User: The target is a phosphohistidine phosphatase from Propionibacteriales.

Target sequence: MKRTLVLMRHAKSSWTTDQPDFRRPLNERGVKDATAAGDILSRYPIGAVRASAATRTRETWQNAVEGGARCTDVEFLDDLYGAWPDRVLDVVRQLPEQVNTAVILGHEPTMSEVLHEVVSRWQFAGGPPDAFPTCTMAFIEFKKPWSDLKPGHGRLVRFESPRG

Starting minibinder: QRIRIHLEPENISKEIRRKLRKALLEYIRENIKKFAKEDDDNHRFVQLTVNGKKYRAMITRARDDDDDDDDDDVYDFSVNVRPAQ

Model: All structures and outcomes here are computed predictions, untested by experiment.

User: In the first trial, would the binder changes E8T and L48V tighten or loosen the grip on the target?

Model: Loosen it, the predictions say. Neither strand residue steadily touches the target, and the variant has no reliable placement, so contacts don't explain the loss. The starting design remains the running best.

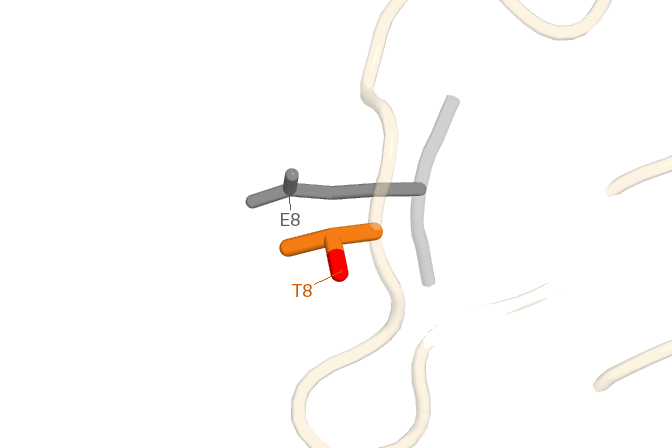
E8T, with no target residue near enough to draw; close-ups show old side chains gray, new ones orange and target residues blue. Dashes in these pictures mark polar contacts in a single prediction; some don't hold up in repeat predictions, and the text doesn't count them.

User: After R82A, does the binder attach better than before?

Model: No, it is predicted to attach far less well. Binder R82, on the fourth strand, lies against target W84 and forms a salt bridge with target D86. Alanine has neither the reach nor the charge for that, which probably explains why no convincing complex emerges.

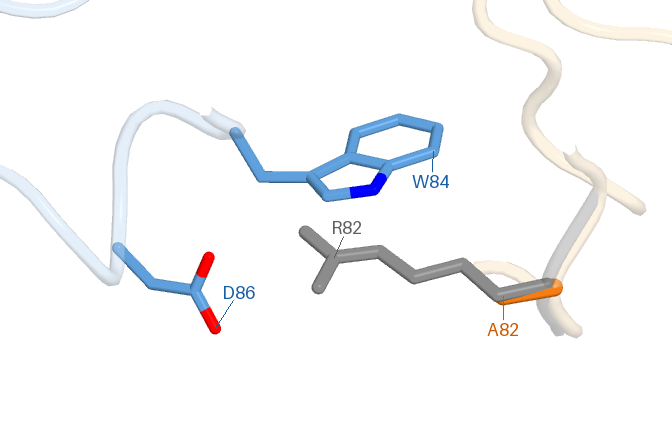
R82A beside target W84 and D86.

User: What would you expect D40S to do to binding strength?

Model: Probably weaken it. Binder D40, in a loop, pairs with target K12 and hydrogen-bonds to target S13, while its backbone bonds to target R24 and R56. The serine variant's placement is uncertain. Losing the charge may be costly in this version of the loop, so D40 stays.

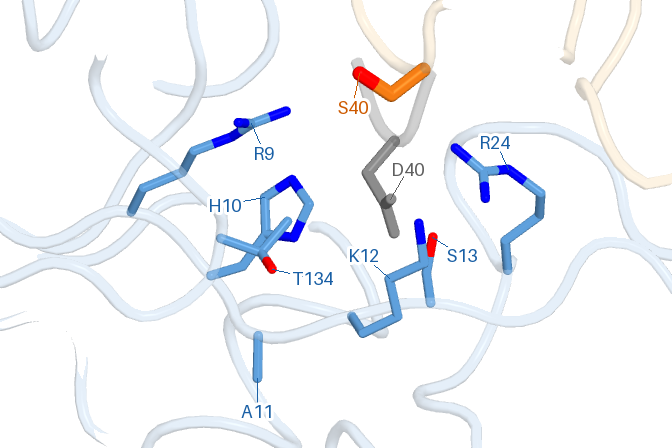
D40S among target residues including H10, K12, S13 and R24.

User: Claim: the variant with K37R and N42G binds about as well as the running best. True or false?

Model: False; it is predicted to bind far worse, with no dependable pose. Binder K37 has no steady contact, and N42 only grazes target D21. Glycine may make the loop too flexible, but the two changes can't be separated.

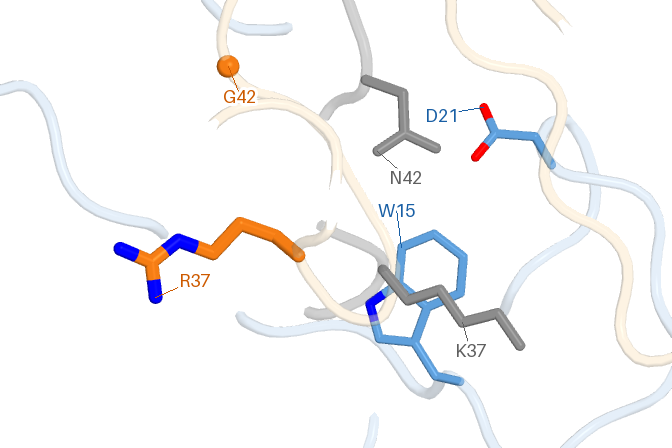
N42G and K37R near target W15 and D21.

User: Sort N42G with D64P into one of three bins: stronger binder, weaker binder or no change.

Model: Weaker binder, by prediction, again without a settled pose. Binder D64, in another loop, merely brushes target P20. N42G appears in both this loss and the last, which makes it a suspect, though it is never tried alone.

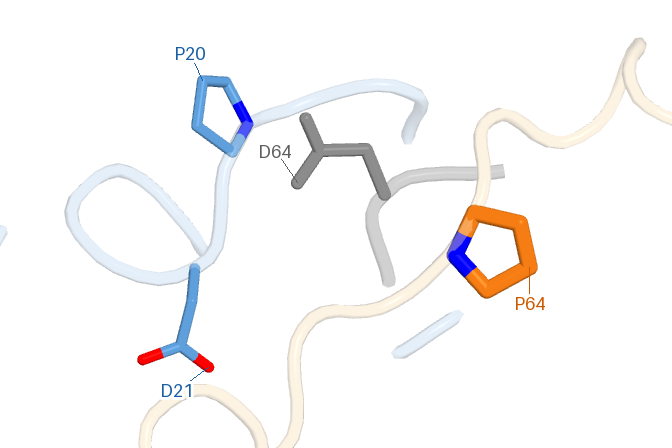
D64P near target P20 and D21.

User: Is it true that K37A with H43R would leave binding unaffected?

Model: No, predicted binding rises. Binder position 37 still has no steady contact. H43 rests against target G82, whereas the longer arginine lies along target Y81 and hydrogen-bonds to its backbone. That may outweigh bringing a positive charge near target R56, although K37A could also contribute. Both changes enter the running best.

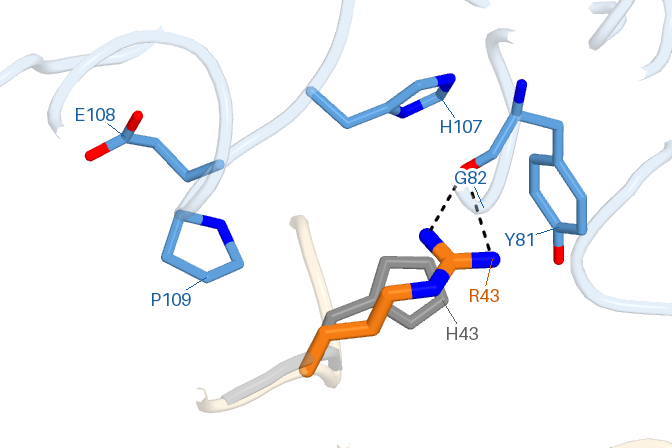
H43R with target Y81, G82, H107, E108 and P109.

User: Would D41W, A57F and R63V together tighten or loosen the grip?

Model: Loosen it greatly, according to the predictions, which give no trustworthy pose. Binder D41 forms salt bridges with target R9 and R56 and hydrogen-bonds to target H10, H107 and the E108 backbone. This basic pocket suits a small anion, and probably not a bulky, neutral tryptophan. The other changes may matter too: binder A57 skims target W84, and R63 leans on target W15.

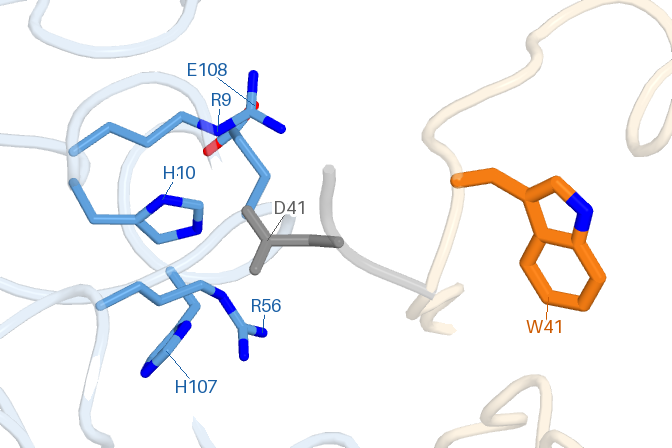
D41W amid target R9, H10, R56, H107 and E108.

User: Does the binder attach better after D39S, D41E and R82V?

Model: No, far less well in the prediction, and it can't be placed reliably. Serine removes the charge that pairs binder D39 with target R9, and valine removes the one that pairs binder R82 with target D86. Glutamate keeps the charge at 41 but may be too long for the pocket. The blame can't be divided.

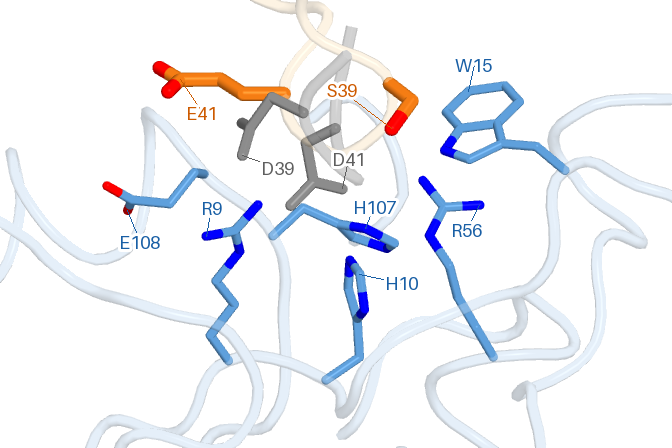
D41E and D39S with target residues including R9, H10, R56 and H107.

User: What would you expect from D39F, D40H and D41T?

Model: Probably much weaker binding, with no credible pose. These neighboring binder aspartates pair with target R9, K12 and R56. Replacing them all likely leaves the loop without the negative charge that complements this positive patch.

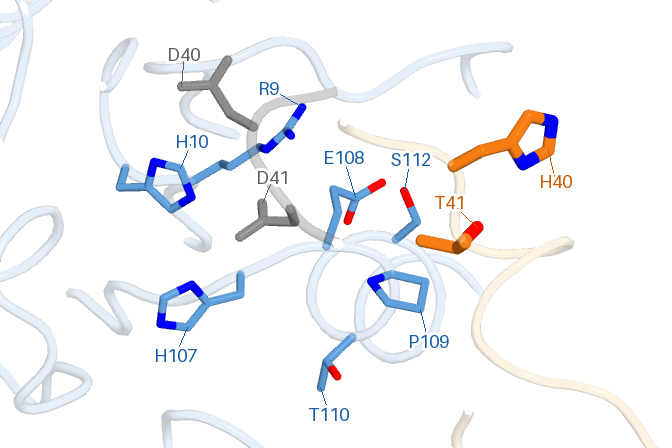
D40H and D41T with target residues including R9, H10, H107 and E108.

User: Claim: a variant with D41N, F45N and R82A binds about as well as the running best. True or false?

Model: False; predicted binding is far worse and the pose uncertain. Asparagine keeps the shape of binder D41 but not its charge. Binder F45, on the second strand, nestles against target W84, P85, P109 and E113, a surface that a small polar residue would likely cover poorly. R82A is already very costly alone, so this says little about the other two.

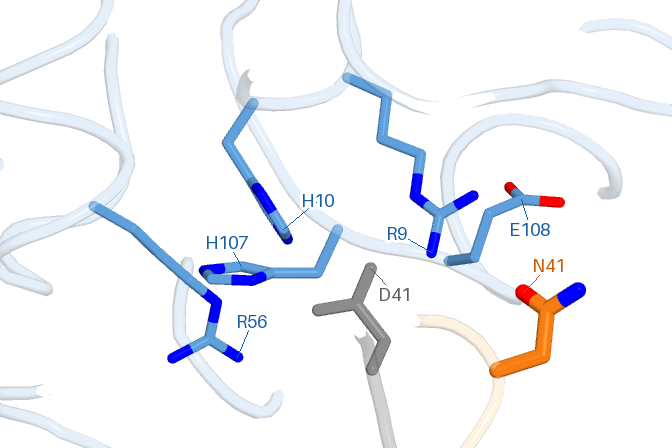
D41N amid target R9, H10, R56, H107 and E108.

User: Which bin fits D40S, R43M and M58L: stronger, weaker or no change?

Model: Stronger binder, in the prediction, with a shifted pose. Binder M43 fits against target Y81, G82 and H107, giving up arginine's hydrogen bond but also its likely repulsion from target R56. Binder L58, on the third strand, keeps methionine's contact with target G82 and W84 and adds A83. Binder S40 retains only the backbone bond to target R24.

Elsewhere, binder E38 and D41 gain backbone bonds to target R24 and R56, respectively, and N42 bonds to target D21. Binder D39 swaps target R9 for K12, and R63 leaves target W15. Since D40S loses on its own, it is evidently tolerable in this new setting, but needn't be the source of the gain. All three changes are carried forward.

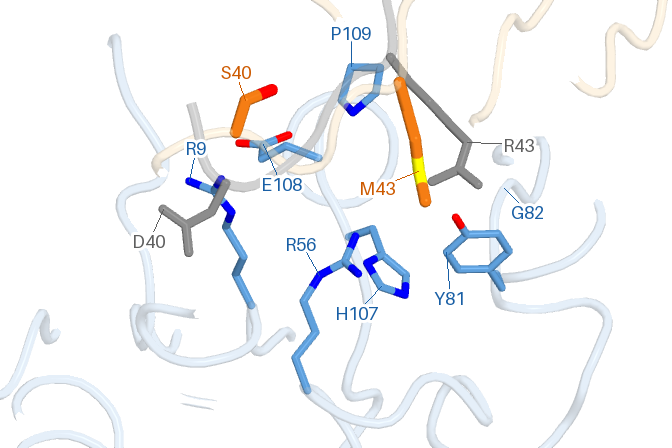
D40S and R43M with target residues including R9, R56, Y81, G82 and H107.

User: Would D39N, D41E and R82L leave binding unaffected?

Model: No, predicted binding drops sharply, with no clear pose. Asparagine cannot keep binder D39's salt bridge to target K12, and glutamate lengthens the side chain in the pocket. Leucine at binder 82 might still touch target W84 but cannot pair with D86. Any of these could be responsible.

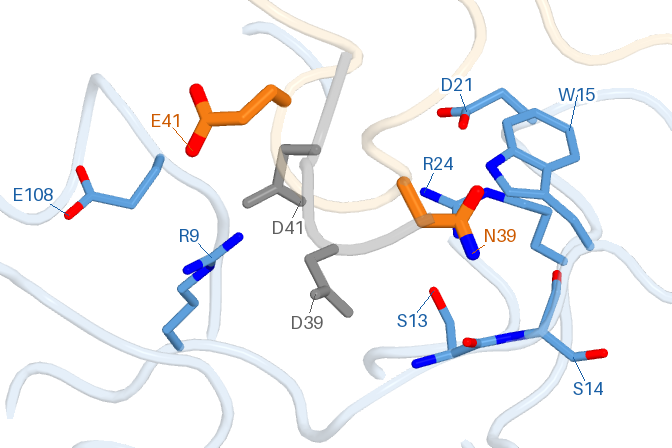
D41E and D39N with target residues including R9, S13, W15 and R24.

User: Would D41N, R56Y and R82L tighten or loosen the grip?

Model: Loosen it a great deal, as modelled, leaving the placement in doubt. The binder's own R56, on the third strand, flanks target W84 and pairs with target E113. Tyrosine lacks that charge, and the other changes neutralize binder D41 and R82, so lost salt bridges across the interface are a plausible cause.

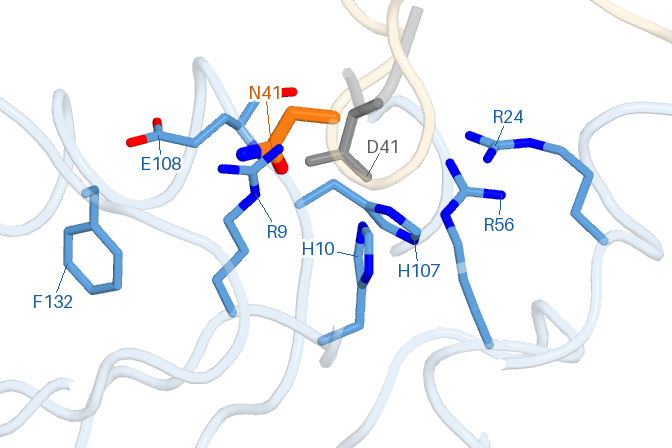
D41N with target residues including R9, H10, R56 and H107.

User: After E38D, D41L and D64Y, does the binder attach better?

Model: No, it is predicted to attach far less well, and the pose moves. Binder L41 makes no steady contact, so the whole pocket network disappears, and Y64 loses aspartate's salt bridge to target R23. Binder E38 touches target W15 and bonds through its backbone to R24, whereas D38 pairs with target K12 instead.

Binder L58 trades target A83 for P109, while S40 loses target R24 and T60 loses target Y81. The vacated pocket is the likeliest cause, though it isn't isolated.

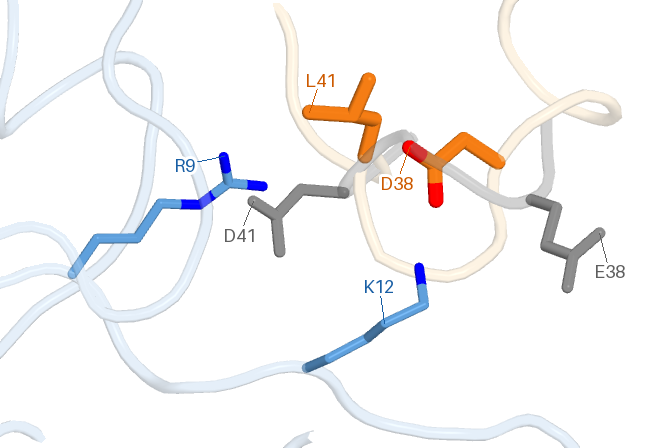
D41L and E38D near target R9 and K12.

User: What would you expect E38P to do to binding strength?

Model: Probably strengthen it. Binder P38 keeps glutamate's contact with target W15 and its backbone bond to target R24, while binder F45 slips away from target P85. The contacts therefore don't explain the gain. Proline may stiffen the loop in a shape that suits the target. This variant becomes the running best.

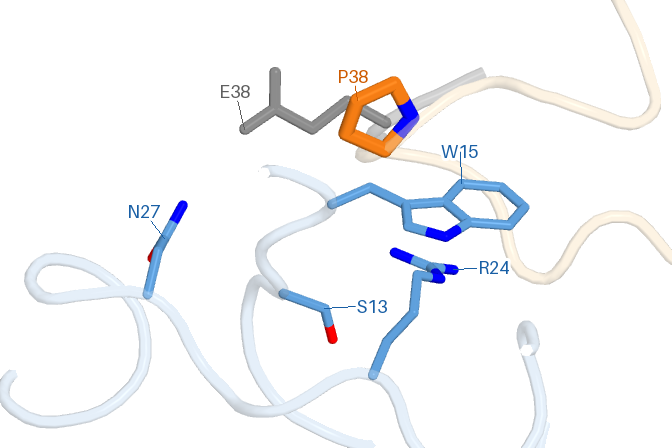
E38P with target S13, W15, R24 and N27.

User: Which design is best overall, and what does this target want?

Model: That last variant, which carries K37A, E38P, D40S, H43M and M58L. It is predicted to bind far better than the start, with a confidently modelled interface.

Final sequence: QRIRIHLEPENISKEIRRKLRKALLEYIRENIKKFAAPDSDNMRFVQLTVNGKKYRALITRARDDDDDDDDDDVYDFSVNVRPAQ

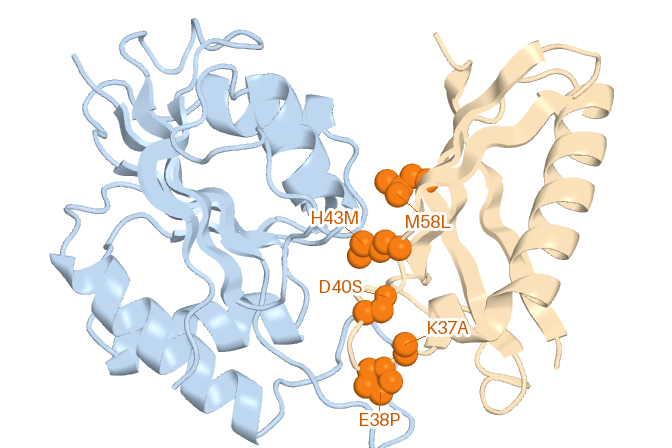
The final complex, target pale blue and binder pale orange, with side chains that differ from the start as orange spheres.

The predictions favor a binder loop that places aspartate 41 in the pocket of target R9, H10, R56 and H107. Every replacement there fares far worse, though always alongside other changes. Nearby, they favor proline at binder 38 against target W15, and the best design has D39 pairing with target K12, N42 bonding to target D21 and an uncharged M43 against target Y81. Serine at 40 succeeds only together with M43 and L58.

The other anchor is target W84, surrounded by the binder's hydrophobic F45 and L58 and by its R56 and R82, which pair with target E113 and D86. A long, positive side chain at 82 has direct support from a single change. Binder R63 adds a salt bridge to target D78.

The predictions argue against stripping charge from the acidic loop wholesale, enlarging or neutralizing D41, removing R82 and, more tentatively, putting glycine at 42.